Side-chain swaps in a minibinder against a Crinkler effector domain

A phenylalanine on a β-strand stood out in the site studied here, offering an aromatic surface among polar strand residues and loops. The target was a Crinkler effector protein N-terminal domain-containing protein from Mortierellaceae. All structures and binding outcomes described here came from computation, and none was measured.

Target sequence: METPTPQGSLSLFAVINGKKVNQAITIDIQMSRTISDLRDVIKVQFPLDLHYDDCKHLHNIPAGQMTLWRAVLPHPDHWPGLKGMGDETVTLDKCKTKVKLGLDELVCDVFTRENYSPKGGMMFVVFEFDI

Starting minibinder, 94 residues: MSLKELLKAEEGTATFTKPLPPDNEISEVIVTISKLGDVLNIALRDKKTKKSLAIAPFDIETGEEYIVLPAKKDKEAIGKAMEEVIEEIRELLQ

The two are predicted to dock like this:
Amino acid sequence: METPTPQGSLSLFAVINGKKVNQAITIDIQMSRTISDLRDVIKVQFPLDLHYDDCKHLHNIPAGQMTLWRAVLPHPDHWPGLKGMGDETVTLDKCKTKVKLGLDELVCDVFTRENYSPKGGMMFVVFEFDI
Amino acid sequence: MSLKELLKAEEGTATFTKPLPPDNEISEVIVTISKLGDVLNIALRDKKTKKSLAIAPFDIETGEEYIVLPAKKDKEAIGKAMEEVIEEIRELLQ
Repeated sequence: METPTPQGSLSLFAVINGKKVNQAITIDIQMSRTISDLRDVIKVQFPLDLHYDDCKHLHNIPAGQMTLWRAVLPHPDHWPGLKGMGDETVTLDKCKTKVKLGLDELVCDVFTRENYSPKGGMMFVVFEFDI
Repeated sequence: MSLKELLKAEEGTATFTKPLPPDNEISEVIVTISKLGDVLNIALRDKKTKKSLAIAPFDIETGEEYIVLPAKKDKEAIGKAMEEVIEEIRELLQ
């Protein structure tokens, strides 16, 4: 019945291009899933978390109009511990690296040990809508 | 799996519940820690609503981390809860 999957799940941080870092959400996804599946999970999840006036108009845009990026956001300042940070606006133009994700790619091929390091910044899924 | 087991593994996820002090609107958070290589993604969610409250990527090799607080209420308690999780990780890595 239960076949143990050695690990199956990864928690990713997702944020809307042009919105603030503190509007990021957590997305759980199985590593064997496609980026198309990740897009669909984000589409379902983000309206539940992000119901501010500046996000509500995005709730009705279909998943087919969403584009996902693996992006590294710059560190604001080097500091350990608690700060009330996150009011910086995420824009893909400001990211240290960014890679547009293809829908057929697997999560495990996109988020690898080699590219999943916050050493120059924070790695996020940045998503945006074709309007 | 436990946090101790997660830190020894190449990859995986640990999940547990952490109470907040009683004078907060949120009484408990779910802590999810996802590991891939040297990176931990640490997330706190409201146990009741499942809303994202805090996120922190943590680099095991360098010890660098960055805390983001999407929470709109109980921010001080949630931030402290995240700091406590990070400190536990640091102690287990010693």

The binder met the target mainly through its strands. Its Asn41, Ile55 and Pro57 lay against target Phe13, while its Ser34 and Asn41 hydrogen-bonded to the backbone of target Ser11. Each trial made one or two swaps in the best binder so far, called the template.

With Thr32His, in strand 2, predicted affinity fell. Threonine had only grazed target Ser11, whereas histidine hydrogen-bonded to target Ser11 and Asp28. However, binder Thr13 lost its bond to the backbone of target Ser9, which may have outweighed both gains.

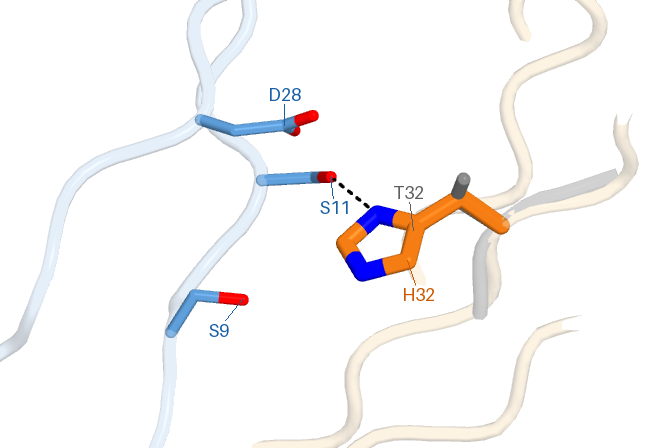
Thr32His beside target Ser9, Ser11 and Asp28, with the old side chain gray, the new one orange and target residues blue. Dashes in these pictures mark polar contacts in a single prediction; the text goes by what most predictions agree on, which may be fewer bonds.

Arg45Lys, in strand 3, was predicted to make little difference. Like arginine, lysine rested on target Thr26 and formed a salt bridge with target Asp28, so either long, positive side chain seemed to serve. The template kept arginine.

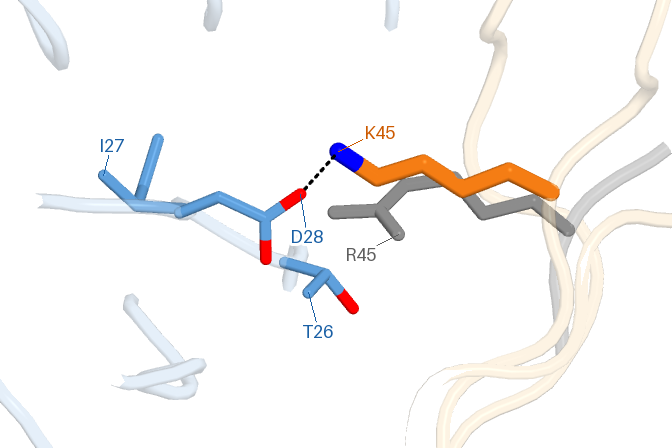
Arg45Lys beside target Thr26, Ile27 and Asp28.

After the loop swap Pro70Leu, the modelled binder held the target more tightly than the template did. Proline had skimmed target Asn22, Ala24 and Tyr52. Leucine settled against the first two, probably through its longer nonpolar reach, and binder Lys51 and Ser52 gained contacts with target Asp49. This variant became the template.

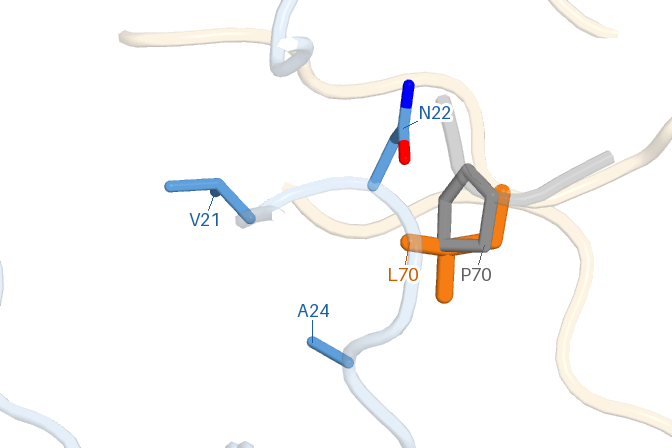
Pro70Leu beside target Val21, Asn22 and Ala24.

Carrying Asn41Tyr, in strand 3, the design was predicted to be a far weaker binder. Tyrosine lay against target Phe13 and Tyr116 but lacked asparagine's hydrogen bonds to target Tyr116 and the Ser11 backbone. Aromatic bulk apparently could not replace a compact amide linking two parts of the target.

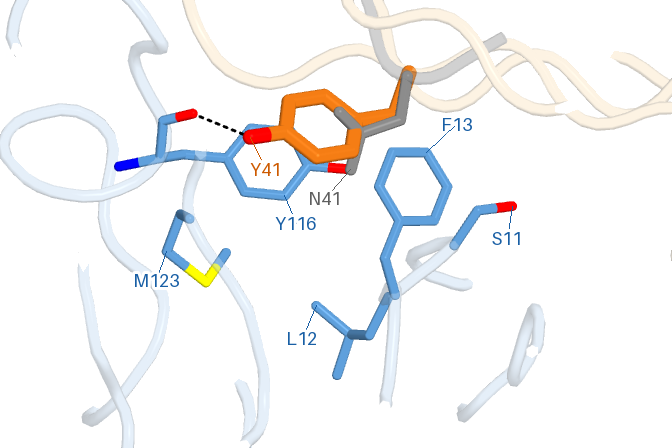
Asn41Tyr beside target Ser11, Phe13 and Tyr116.

The Arg45Gln variant was expected to bind more weakly than the template. Neutral glutamine kept neither the salt bridge to target Asp28 nor the contact with target Thr26. Given that lysine had been tolerated, the positive charge was probably what mattered.

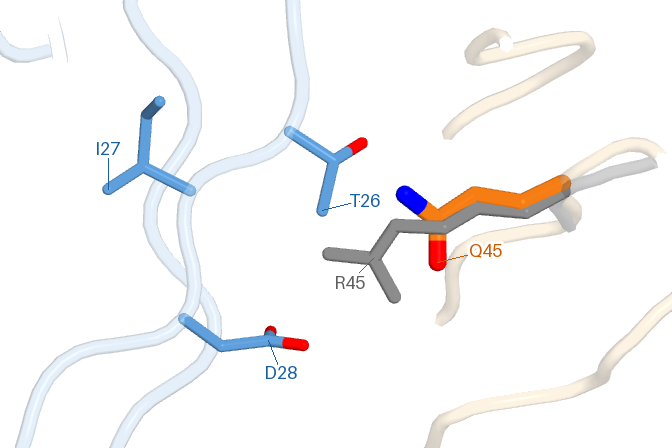
Arg45Gln beside target Thr26, Ile27 and Asp28.

The loop variant Ser52Thr was computed to associate less readily. Threonine kept the bond to the backbone of target Thr26 and added one to its side chain, but both it and binder Lys51 lost contact with target Asp49. The extra methyl group may have shifted the loop unfavorably.

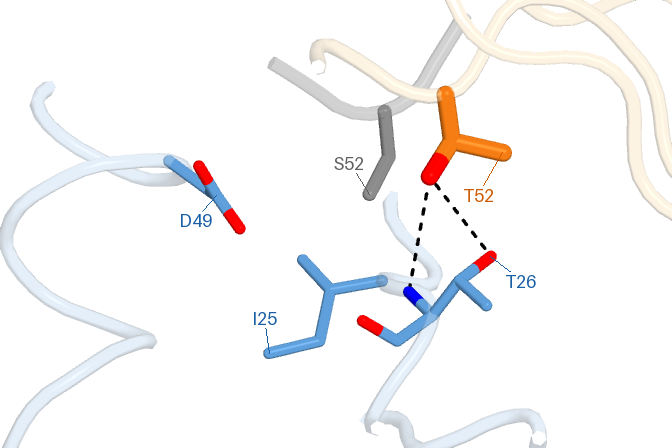
Ser52Thr beside target Ile25, Thr26 and Asp49.

With Val68Trp in strand 5 and Lys72Met in a loop, predicted affinity fell sharply. Valine had rested on target Val21 and Asn22, whereas tryptophan spread across target Val21, Leu73, His75, Trp79, Met85 and Met122. Methionine gave up lysine's contact with target Tyr52, and binder Asn41 lost its bond to the target's Ser11 backbone. The large ring may have displaced the binder, although neither swap was tested alone.

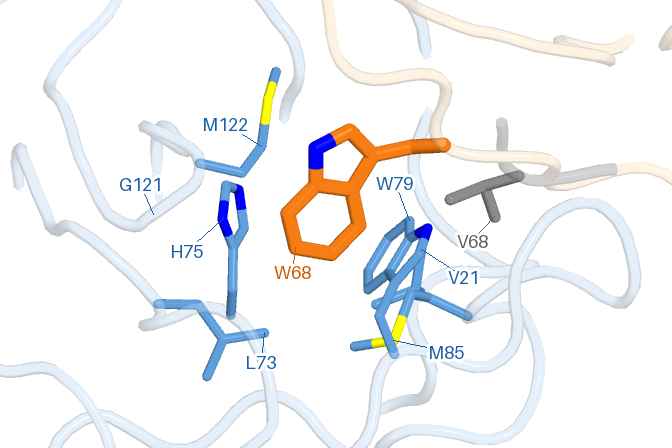
Val68Trp beside target Val21, His75, Trp79, Met85 and Met122.

For the loop swap Gly37Asp, the prediction was a large impairment. Glycine had hardly reached target Arg113, and aspartate formed a salt bridge with it, so the local contacts did not explain the result. The loop may have needed glycine's backbone freedom. Farther away, binder Ile55 left target Phe124.

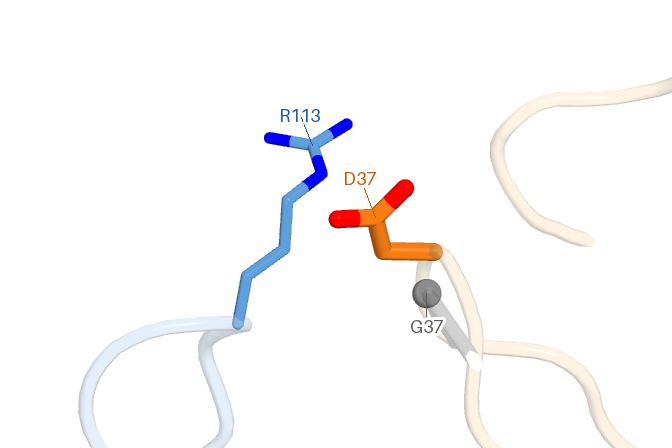
Gly37Asp beside target Arg113.

After Arg45Lys was paired with Asp59Asn, in strand 4, the modelled binder held on about as tightly as the template. Lysine again preserved the salt bridge to target Asp28, and asparagine merely brushed target Ser117 where aspartate had made no steady contact. Neither swap was kept.

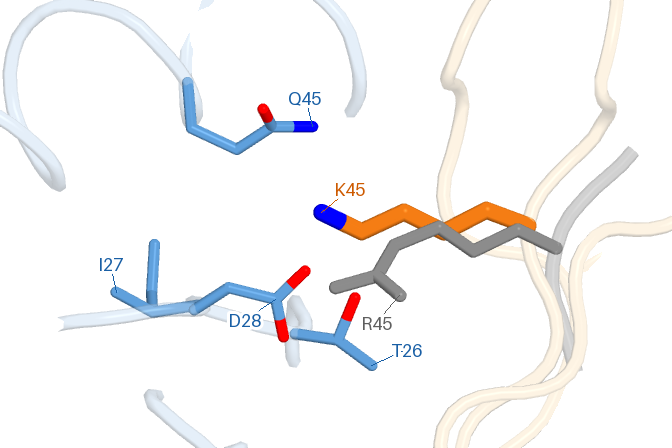
Arg45Lys beside target Thr26, Asp28 and Gln45.

Carrying Ser34Asn, in strand 2, the design was a much weaker binder by prediction. Asparagine retained serine's bond to the target's Ser11 backbone and added bonds to target Tyr116 and the Ser9 backbone. Yet binder Thr13 lost its own bond to Ser9, and binder Ile55 and Tyr66 left target Phe124 and Pro76, respectively. The larger side chain may have unsettled the fit across the interface.

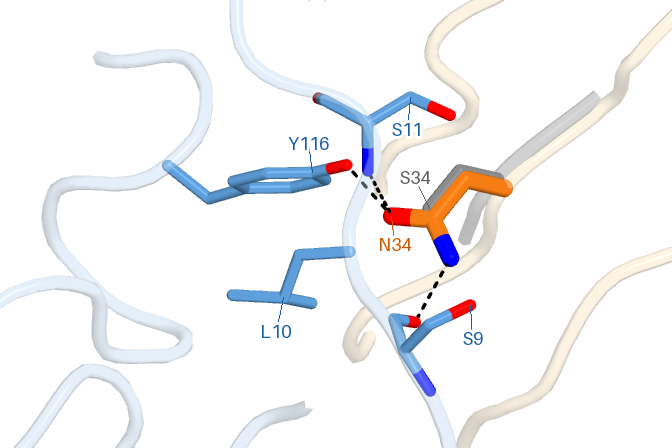
Ser34Asn beside target Ser9, Leu10, Ser11 and Tyr116.

The Tyr66Met variant, altered in strand 5, was expected to show weaker binding. Tyrosine had lain against target Pro76, Trp79 and Met122, and methionine exchanged Trp79 for target Leu82. A flexible chain seemed to suit this nonpolar patch less well than tyrosine's flat ring.

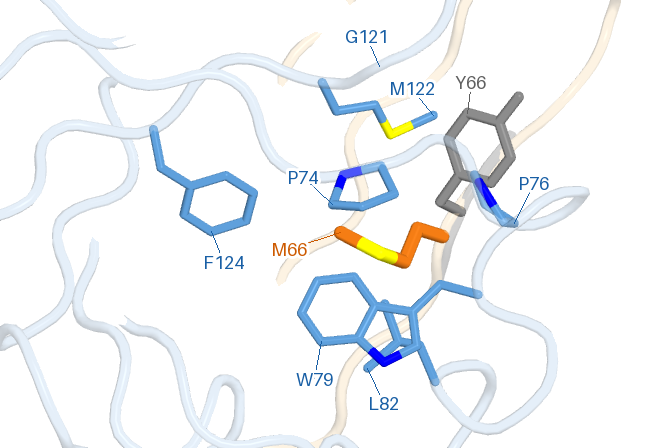
Tyr66Met beside target Pro76, Trp79, Leu82 and Met122.

The variant combining Ser34Glu and Tyr66Val was computed to associate far less readily. It could not be placed reliably on the target, so its contacts offered no explanation. A charge crowded against target Ser11 and the loss of the aromatic ring were both plausible causes.

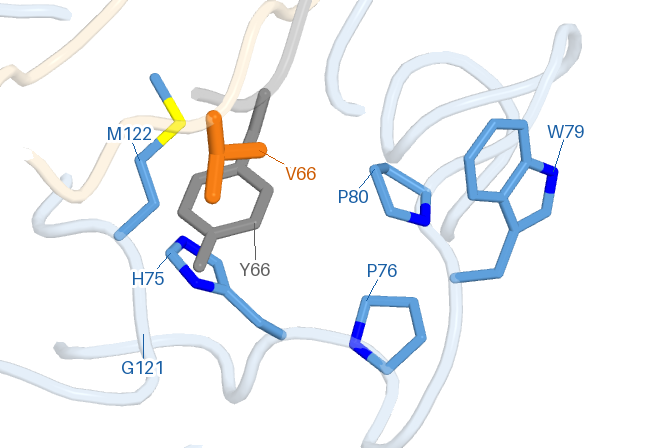
Tyr66Val with target His75, Pro76, Trp79 and Met122.

With Tyr66Phe and Lys72Leu, predicted affinity dropped. Phenylalanine, which lacks tyrosine's hydroxyl, kept target Met122 but moved from target Pro76 and Trp79 to His75 and Met85. Leucine scarcely reached target Tyr52, on which lysine had rested. Either swap could have been responsible.

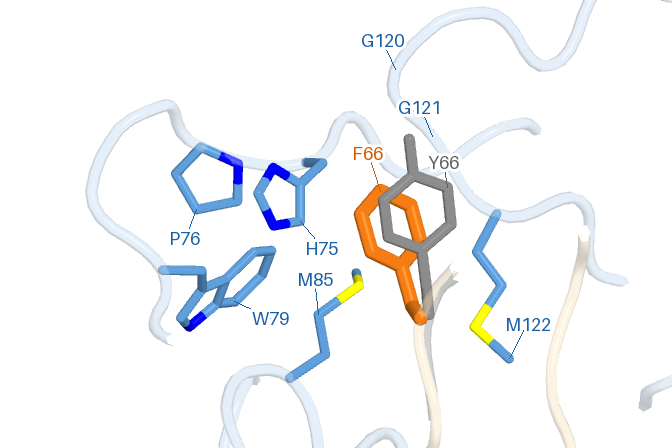
Tyr66Phe beside target His75, Pro76, Trp79, Met85 and Met122.

Tyr66His was a predicted impairment. Histidine hydrogen-bonded to target His75 and stayed against Pro76, but lost target Trp79 and Met122. The smaller, more polar ring probably covered the patch less well. The template still carried only Pro70Leu.

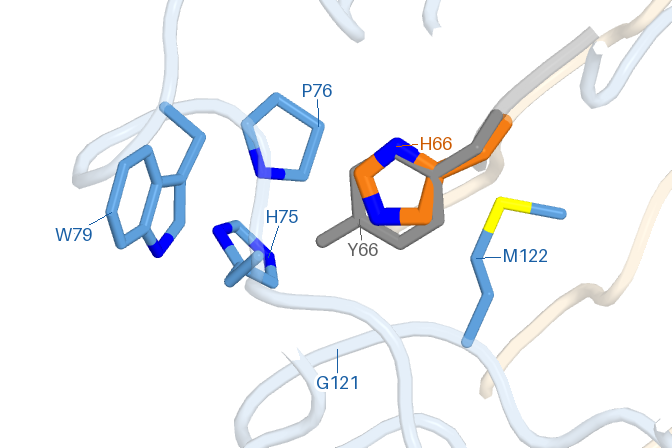
Tyr66His beside target His75, Pro76, Trp79 and Met122.

After Pro57Ser, in strand 4, the modelled binder held on more tightly. Proline had touched target Phe13 and Met122 and serine touched only Met122, so contacts did not account for the gain. Proline lacks a backbone amide hydrogen and often distorts strands, and its removal may have relieved strain. The swap joined the template.

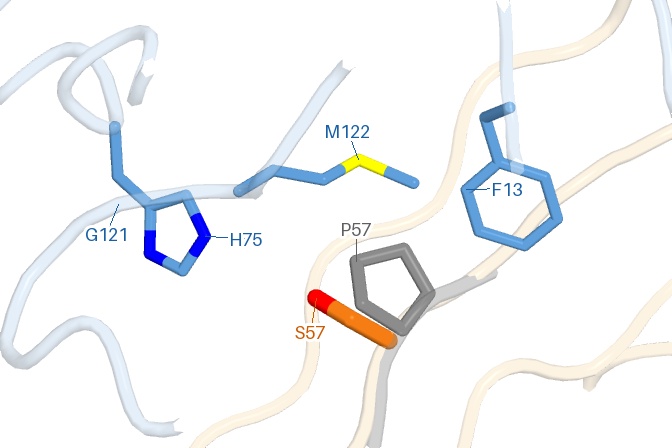
Pro57Ser beside target Phe13, His75 and Met122.

Carrying Val39Gly in strand 3 and Leu53Val in strand 4, the design was predicted to be a stronger binder. Glycine gave up most of valine's contact with target Tyr116 and Ser117, while binder Val53 just reached target His51 where leucine had lacked a steady partner. Binder Ser34 gained a hydrogen bond to target Tyr116, and binder Lys51 and Ser52 engaged target His51. Smaller side chains may have let these neighbors settle closer, though neither swap could be credited alone. Both were kept.

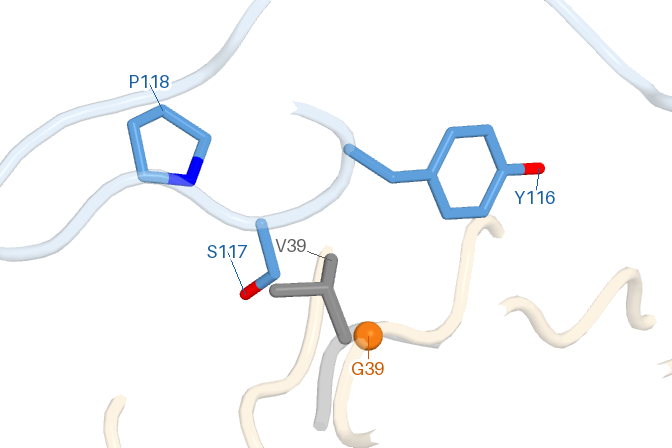
Val39Gly beside target Tyr116, Ser117 and Pro118.

The best design overall combined Val39Gly, Leu53Val, Pro57Ser and Pro70Leu. It was predicted to bind far better than the starting design, and its interface was modelled with confidence.

Final sequence: MSLKELLKAEEGTATFTKPLPPDNEISEVIVTISKLGDGLNIALRDKKTKKSVAIASFDIETGEEYIVLLAKKDKEAIGKAMEEVIEEIRELLQ

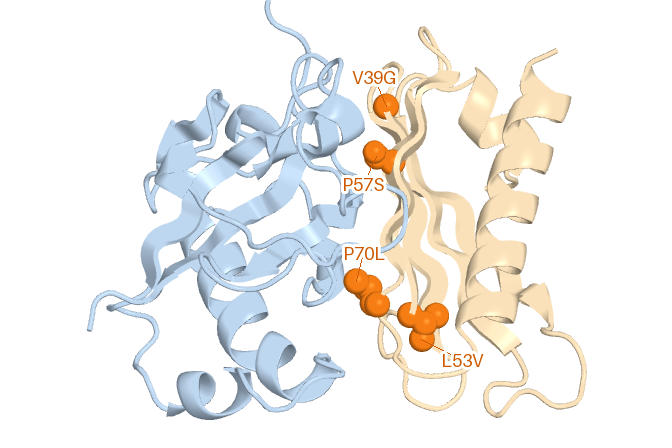
The whole final complex, with the target pale blue, the binder pale orange and the side chains that differ from the start as orange spheres.

Taken together, the predictions favored compact polar side chains along the target's strands. Binder Thr13 bonded to the backbone of target Ser9, binder Ser34 and Asn41 to target Tyr116 and the Ser11 backbone, and binder Ser52 to target Thr26. Binder position 45 needed a positive charge, from arginine or lysine, opposite target Asp28. Nonpolar contact came from binder Leu36 against target Leu10 and Tyr116, binder Ile55 over target Phe13, and binder Leu70 against target Asn22 and Ala24. At binder position 66, facing target Pro76 and Met122, tyrosine was preferred to both methionine and histidine.

Elsewhere in the binder, the predictions favored glycine at 37, serine over proline at 57, and the smaller pair Gly39 and Val53. They argued against added bulk at 32, 34, 41 and 52 and, less certainly, against tryptophan at 68 or the loss of Lys72. New hydrogen bonds and salt bridges were an unreliable guide on their own, since several arose in poorer designs that had lost established contacts elsewhere.